The target was an Smr domain-containing protein from rosids, possibly a single domain of it.

Target sequence: MFDNQVYGVAHGLLMGYREAMWVQALSLFDEVRHMDPETAPAFYNALTDMLWHFGQRRGAQLVVLEGKRCRVWDSVWSDSCLDLHLMSSGAARAMVHAWLLNIRSIVYEGRELPKLLRILTGWGKHSKVVGDGALRRAIEGLLTGLGAPFQLAKCNIGRFVSTGSVVAAWLRESSTLKVLVLEDDRSHPASGGILKIPDLQTLAL

Starting binder sequence: MSKKEKLEEALMELKAEAFNILGDKVEKVNENAGKMSEEEARKKKAKLFKRYLKVVAKLKKMKDEGASIEELKEVVEEFKNE

Backbone model:
């Protein structure tokens, strides 16, 4: 079953440097459905992080959304909370974009958001050191750049919080969709020495 | 590019290489599916996915512990030859 989301990811990867990576991803998506609940999220995290790193940011977002459709993220993603503390940095960024897009769709369907919304990043093993949370800093910068109305919780620097009413108002702004949909970083240099050229006939299936 | 940035780029390239190796191994199982039951093929693929994820976790741990790029490359080469 291939829908427009999977097709869009394949198209984006075919136009970029990571064609072999997407050919492998398509064959491996079919295998993931047979994996236990711990394996699928780890696989999606690893794939999404690589896509982000190599500049295929739209593809990374689409892989996250496919994971949502396949219920890969059930333990970390709800309408009220996105738990990123075990995610790689690139995957976490793609997750925020995908999660906010999903929240936006809830608002446009006329459904009410939960009263409290949270994004959890954690601190890593060095919680005694002020500012040592690389993931927290990355997500803080991301949310600021989006203009998303989340604030660090006063008592826990591993948590960003907002309310459903404030987020809903922000998501209804006409410019918000544009910033939530990721664009590829075409300036990223190719590193094809590690990745193989894809079989384009396989992608056409 | 700083030494830290070069190491992070190399780590990600090795993760991508391991991902391609996983894909190759899965394809080999699929090519031989007629010689084994569907359940046997599925079990083999699940083991490959779990092995790949262990390789990725090991690379991250080794990098955090100060391993050289050459040491990281050896991990991927070992996975390839399994």
């Amino acid at each position: 079953m291939f829908d427009n989301q999977v097709y869009g990811v394949a198209h984006g990867l075919l136009m970029g440097y990571r064609e072999a990576m997407w050919v492998q991803a398509l064959s491996l998506f079919d295998e993931v459905r047979h994996m236990d609940p711990e394996t699928a999220p780890a696989f999606y995290n690893a794939l999404t992080d690589m896509l982000w790193h190599f500049g295929q940011r739209r593809g990374a977002q689409l892989v996250v959304l496919e994971g949502k459709r396949c219920r890969v993220w059930d333990s970390v993603w709800s309408d009220s909370c996105l738990d990123l503390h075990l995610m790689s940095s690139g995957a976490a960024r793609a997750m925020v974009h995908a999660w906010l897009l999903n929240i936006r769709s809830i608002v446009y369907e006329g459904r009410e958001l939960p009263k409290l919304l949270r994004i959890l990043t954690g601190w890593g093993k060095h919680s005694k050191v002020v500012g040592d949370g690389a993931l927290r800093r990355a997500i803080e910068g991301l949310l600021t750049g989006l203009g998303a109305p989340f604030q660090l919780a006063k008592c826990n620097i591993g948590r960003f919080v907002s309310t459903g009413s404030v987020v809903a108002a922000w998501l209804r702004e006409s410019s918000t969709l544009k910033v939530l949909v990721l664009e590829d970083d075409r300036s990223h240099p190719a590193s094809g020495g590690i990745l193989k050229i894809p079989d384009l006939q396989t992608l056409a299936l | 590019m700083s030494k830290k940035e070069k190491l992070e780029e190399a780590l990600m390239e090795l993760k991508a290489e391991a991902f391609n190796i996983l894909g190759d191994k899965v394809e080999k199982v699929n090519e031989n599916a007629g010689k084994m039951s569907e359940e046997e093929a599925r079990k083999k693929k699940a083991k490959l996915f779990k092995r790949y994820l262990k390789v990725v976790a090991k690379l991250k741990k080794m990098k955090d512990e100060g391993a050289s790029i050459e040491e990281l490359k050896e991990v991927v080469e070992e996975f390839k030859n399994e």

All structures were computed, and all effects on binding were judged from those predicted complexes rather than measured.

Round 1 combined K15Y, A16Y and A46M. In the starting design, the initial baseline, K15 grazed target D49 and M50, A16 lay against target F54, and A46, on the binder's second helix, met target M35. The variant was predicted to associate far less readily than the baseline and was discarded. Both tyrosines contacted target M50, Y15 also reached F54, and M46 touched M35 and D36. However, binder E9 lost its hydrogen bond and packing with target H53, and binder E13 left target F54. The larger side chains may have displaced the first helix, though no single change could be blamed.

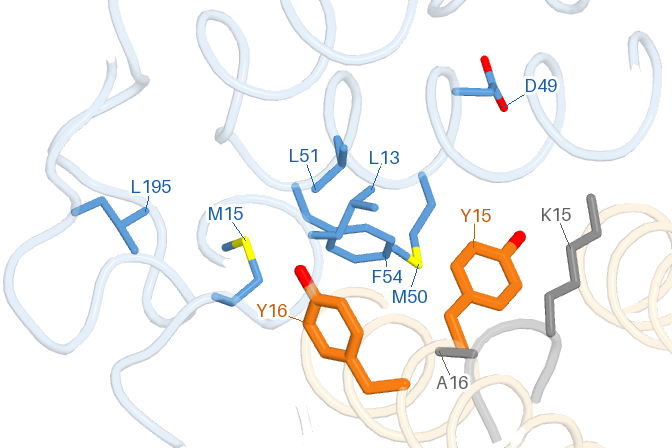
A16Y and K15Y near target D49, M50 and F54, with old side chains in gray, new ones in orange and target residues in blue. Dashes in these pictures mark polar contacts in a single prediction; some don't hold up in repeat predictions, and the text doesn't count them.

Round 2 tested L72M, at a third-helix position with no steady target contact. Weaker binding was computed, and the leucine was retained. M72 also stayed clear of the target, while binder K15 gained a salt bridge to target D49. The contacts did not explain the decline.

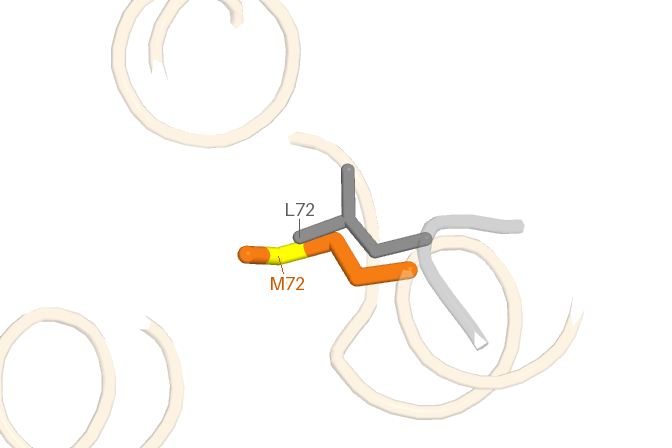
L72M, with no target residue close enough to be drawn.

Round 3 combined L14N, E17A and L53M. Binder L14 and E17 had no lasting contact with the target, whereas L53, on the second helix, rested on target T39 and A42. The model estimated that these changes diminished binding, and they were dropped. N14 and A17 remained out of contact, and M53 kept target A42 but exchanged T39 for F43. That shift could have been responsible, as could a first helix destabilized by asparagine, which is a poor helix former.

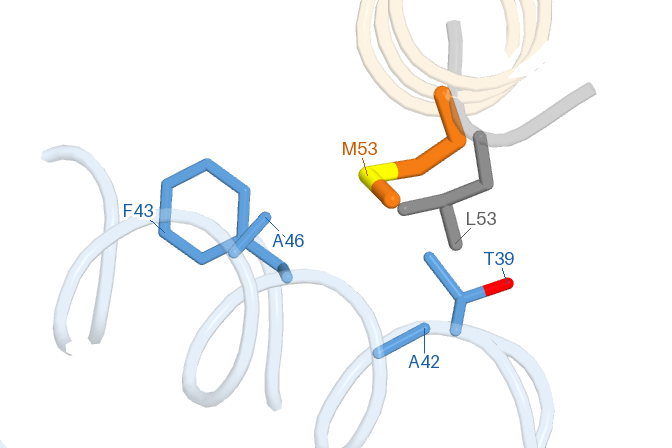
L53M beside target T39, A42, F43 and A46.

Round 4 introduced K50L in the second helix, where the lysine formed a salt bridge with target D36. The variant was predicted to associate much less readily than the baseline and was set aside. The model could not place it on the target with confidence. Leucine cannot pair with a carboxylate, so the result suggested that this salt bridge helped to anchor the binder.

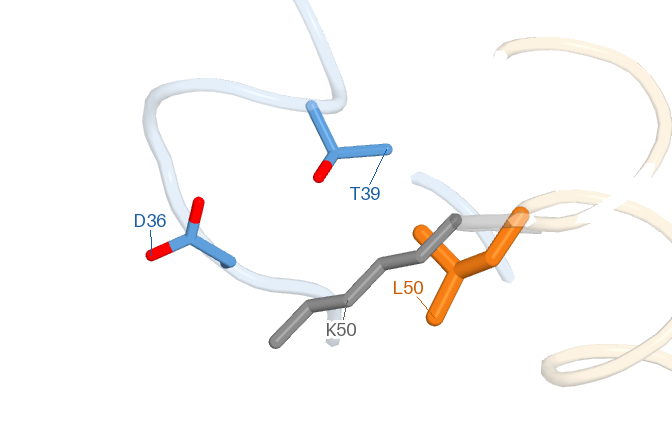
K50L beside target D36 and T39.

Round 5 tested M12T in the first helix, where the methionine lay against target M50, H53 and F54. Computed binding was essentially unaltered, and the baseline stood. The shorter threonine kept H53 and F54 but no longer reached M50. Binder E9 and E13 lost their contacts with target H53 and F54, respectively, while binder K15 gained a salt bridge to target D49. The gain may have offset the losses.

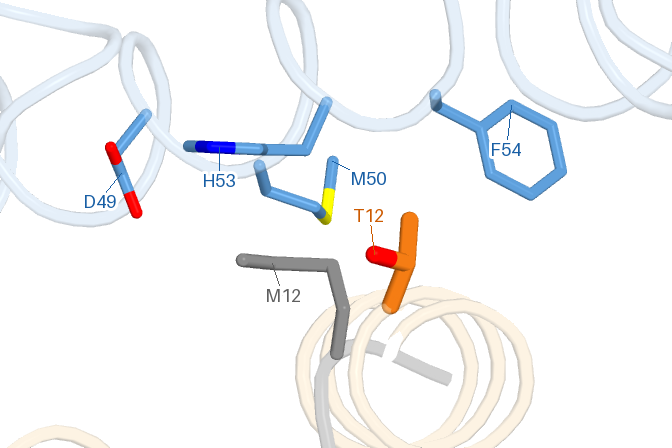
M12T beside target D49, M50, H53 and F54.

Round 6 introduced M12Y, replacing the same methionine against target M50, H53 and F54. The model estimated that this boosted binding, and the variant became the baseline. Y12 preserved those contacts and added packing and a hydrogen bond with target D49, although binder E9 stopped packing against target H53. Tyrosine probably suited the site because its ring could cover the nonpolar patch while its hydroxyl served the acidic edge. Threonine also had a hydroxyl but presumably lacked the reach.

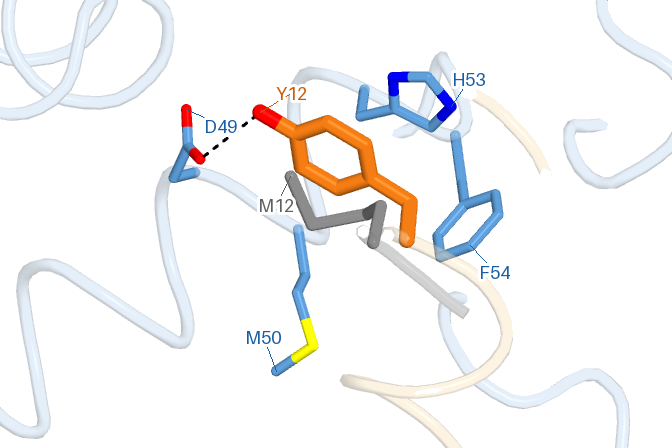
M12Y beside target D49, M50, H53 and F54.

Round 7 tested K45E in the second helix, where the lysine lay along target E31 and formed a salt bridge with it. The variant was predicted to associate far less readily than the baseline and was not kept. E45 still touched target E31, bringing like charges close together. The replacement of an attraction by a repulsion was the likely cause.

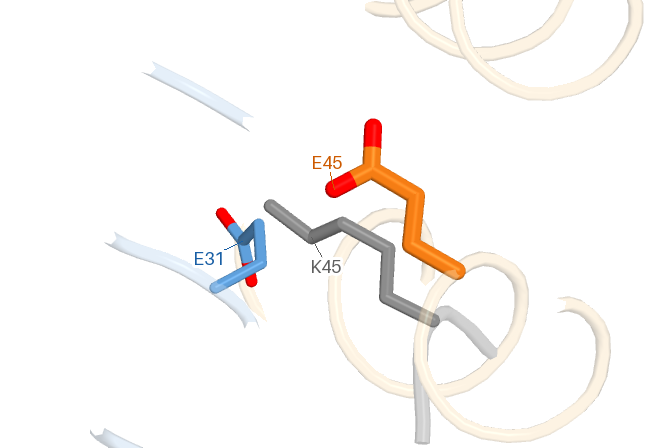
K45E beside target E31.

Round 8 introduced N20V in the first helix, where the asparagine only brushed target M21 and Q24. About the same binding was computed, and the change was not adopted. V20 made similarly marginal contact with target A20 and Q24, and binder E13 lost its contact with target F54. With either side chain, this position appeared too peripheral to contribute much.

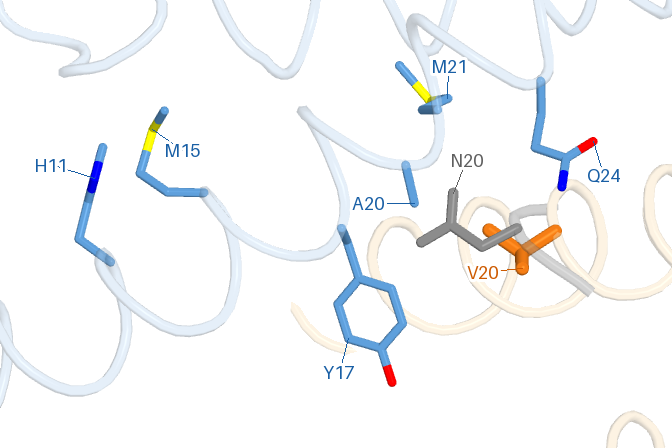
N20V near target A20, M21 and Q24.

Round 9 combined K45R, A46L and K50E. Binder K45 and K50 formed salt bridges with target E31 and D36, respectively, and A46 lightly touched target M35. The model estimated that binding was greatly diminished, and the baseline was retained. R45 preserved the bridge to target E31 and L46 leaned on that same residue, but E50 had no steady partner. Binder F19 lost target L28 and binder D24 lost a hydrogen bond to target Q24, while binder E9 and L53 gained packing on target H53 and F43, respectively. Loss of the D36 bridge was a plausible cause, given round 4, but it was not isolated here.

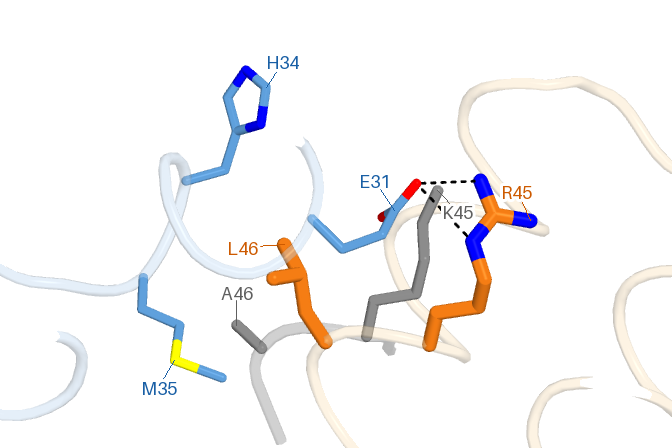
K45R and A46L beside target E31, H34 and M35.

Round 10 tested E13F in the first helix, where the glutamate rested against target F54. The variant was predicted to associate about as readily as the baseline and was not carried forward. F13 kept F54 and extended to target V6, Y7, A10 and A190. Binder E9 regained packing on target H53, and binder F19 reached target L13. The contacts did not explain the absence of a gain, although the added surface lay mostly outside the main site and may have been worth little.

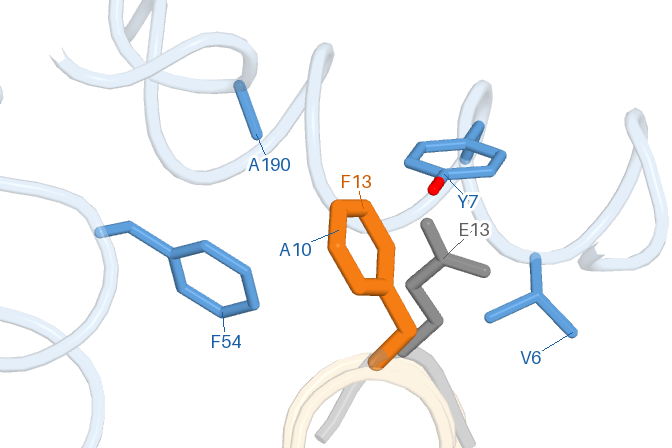
E13F among target V6, Y7, A10, F54 and A190.

Round 11 combined F19M, F49L and K50A. Binder F19 sat against target L28, F43, L47 and M50, binder F49 against target L28, E31, V32, M35 and F43, and binder K50 paired with target D36. Much weaker binding was computed, and the variant was discarded. The binder adopted a different pose, in which M19 and A50 had no stable contacts and L49 merely grazed target A10. Removing both aromatic rings along with the salt bridge probably left too little to hold the original arrangement.

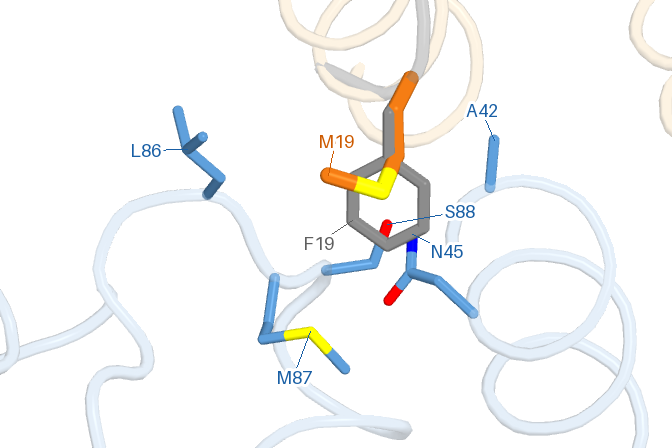
F19M with the old binder superimposed on the new pose, showing target A42, N45, L86, M87 and S88.

Round 12 combined A46R, F49E and K50F in the second helix. Binder A46 brushed target M35, F49 covered the patch around target L28, V32 and F43, and K50 paired with target D36. The model estimated that binding fell sharply, and none of the changes was kept. No reliable pose emerged. A carboxylate at position 49 would have faced a largely nonpolar surface bordered by target E31, and phenylalanine at position 50 could not supply the salt bridge. Either could have been damaging.

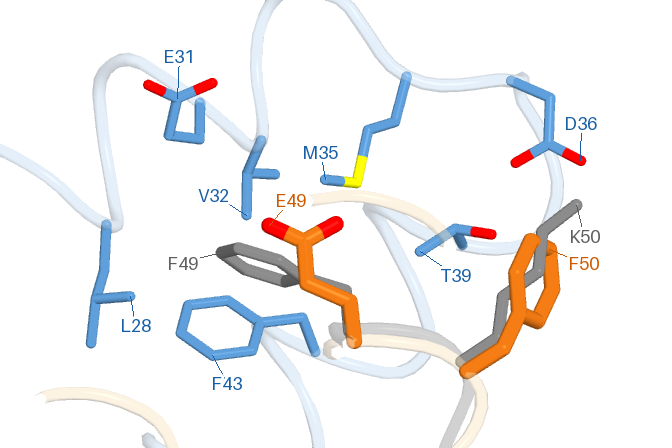
F49E and K50F superimposed on the baseline pose, near target L28, E31, V32, M35, D36 and F43.

Round 13 combined K15R, K45Y and Y52R. Binder K15 lay against target M50, K45 paired with target E31, and Y52 contacted target F43. The variant was predicted to associate far less readily than the baseline and was dropped. Its position on the target was uncertain. Loss of the positive charge facing E31 was consistent with round 7, but exchanging an aromatic ring for a charged group beside F43 may also have contributed.

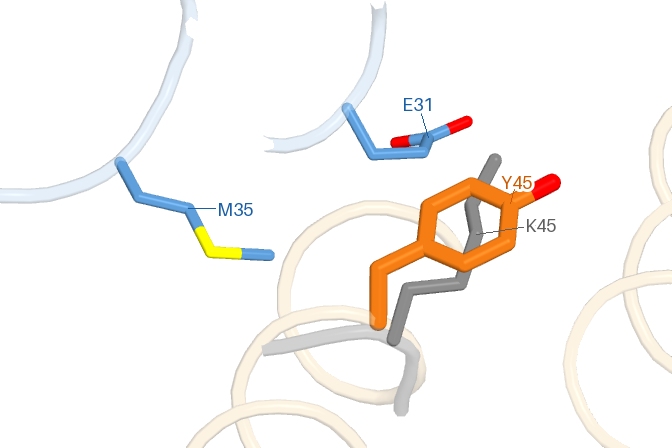
K45Y superimposed on the baseline pose, beside target E31 and M35.

Round 14 combined E8L, E13K and A16F in the first helix. Binder E8 scarcely touched target H53, while E13 and A16 both rested on target F54. Tighter binding was computed, and all three changes entered the baseline. L8 packed against target H53, F16 contacted target M21 and M50, and K13 only grazed F54. Binder N30 gained a hydrogen bond to target E31 and binder A46 settled against target M35, while binder D24 lost its hydrogen bond to target Q24. Added nonpolar packing was a reasonable explanation, though no change was tested alone. The similar A16Y had accompanied a large predicted loss in round 1, so the benefit of a ring here, if any, may have depended on its neighbors or on the absence of a hydroxyl.

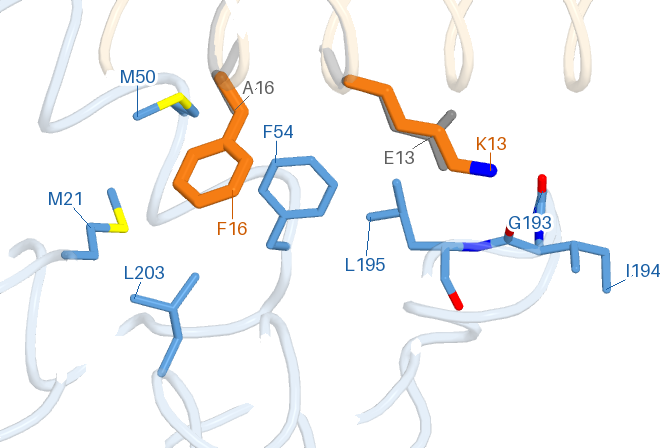
A16F and E13K with the old binder superimposed on the new pose, near target M21, M50 and F54.

Round 15 combined K13V, K50V and K61R. Binder K13 made slight contact with target F54, K50 paired with target D36, and K61 had no steady partner. The model estimated that binding was greatly diminished, and the baseline stood. The complex could not be modelled with confidence. The missing D36 salt bridge was again the leading suspect, although the low helix propensity of valine could have added to the effect.

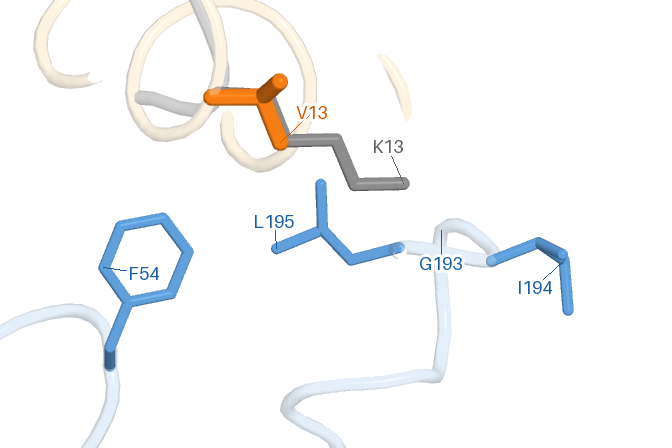
K13V superimposed on the baseline pose, near target F54, G193, I194 and L195.

Round 16 combined F16P, G23A and L72M. Binder F16 lay against target M21 and M50, G23 skimmed target Q24 and L28, and L72 was away from the interface. The variant was predicted to associate much less readily than the baseline and was set aside. No dependable binding arrangement was found. Proline removed the aromatic ring and, lacking a backbone amide hydrogen, probably distorted the first helix. L72M, unfavorable by itself in round 2, may also have played a part.

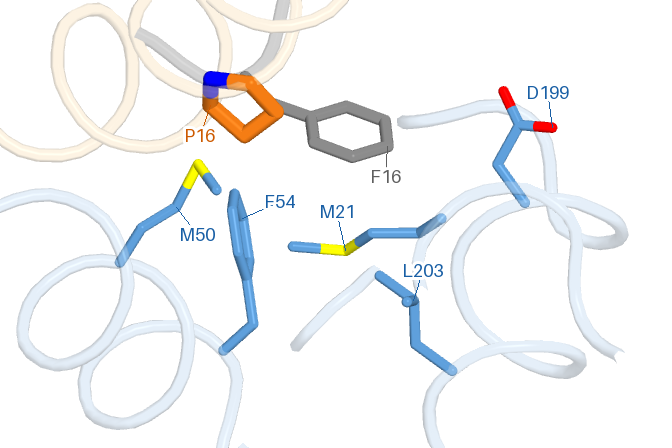
F16P superimposed on the baseline pose, near target M21, M50 and F54.

Round 17 combined E9D, A46F and K50G. Binder E9 was hydrogen-bonded to target H53, A46 rested on target M35, and K50 paired with target D36. Far weaker binding was computed, and the changes were discarded. The model gave no trustworthy pose. Glycine removed the salt bridge and may have loosened the second helix, while the shorter aspartate and bulkier phenylalanine could have fitted poorly. These effects could not be separated.

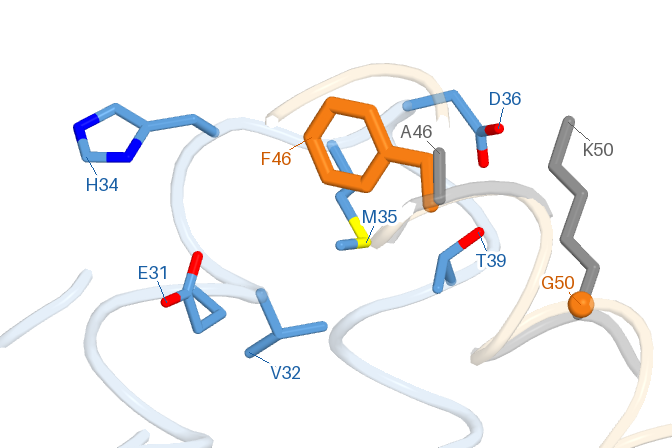
A46F and K50G superimposed on the baseline pose, near target E31, H34, M35 and D36.

The best design overall was that of round 14, carrying E8L, M12Y, E13K and A16F. It was predicted to bind far better than the starting design, with a confidently modelled interface.

Final binder sequence: MSKKEKLLEALYKLKFEAFNILGDKVEKVNENAGKMSEEEARKKKAKLFKRYLKVVAKLKKMKDEGASIEELKEVVEEFKNE

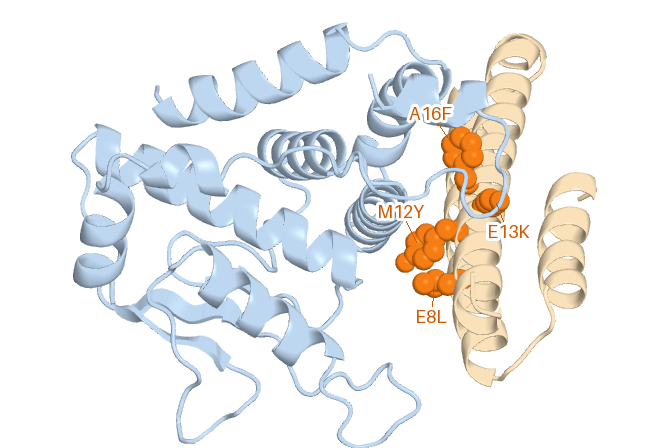
The final complex, with the target in pale blue, the binder in pale orange and side chains that differ from the start as orange spheres.

The predictions favored two binder helices covering a largely nonpolar target surface, with polar partners at its edges. Binder F19 and F49 formed the center, sharing target L28 and F43, supported by binder L22, V26, Y52 and L53. At position 12, tyrosine was preferred to methionine or threonine, covering target M50, H53 and F54 while hydrogen-bonding to D49. Binder L8 against target H53 and binder F16 against target M21 and M50 were favored as part of a set that included K13.

At the edges, the predictions favored lysines at binder positions 45 and 50, facing target E31 and D36, and every variant lacking either positive charge fared much worse. In the final model, binder K15 also paired with target D49, and binder E9 and N30 formed hydrogen bonds with target H53 and E31, respectively. Nonpolar replacements at positions 13 and 20 brought no predicted gain when tested alone. The predictions argued against an acid facing target E31 and, on the weaker evidence of combined changes, against removing the central phenylalanines, enlarging binder A46 or placing proline in the first helix.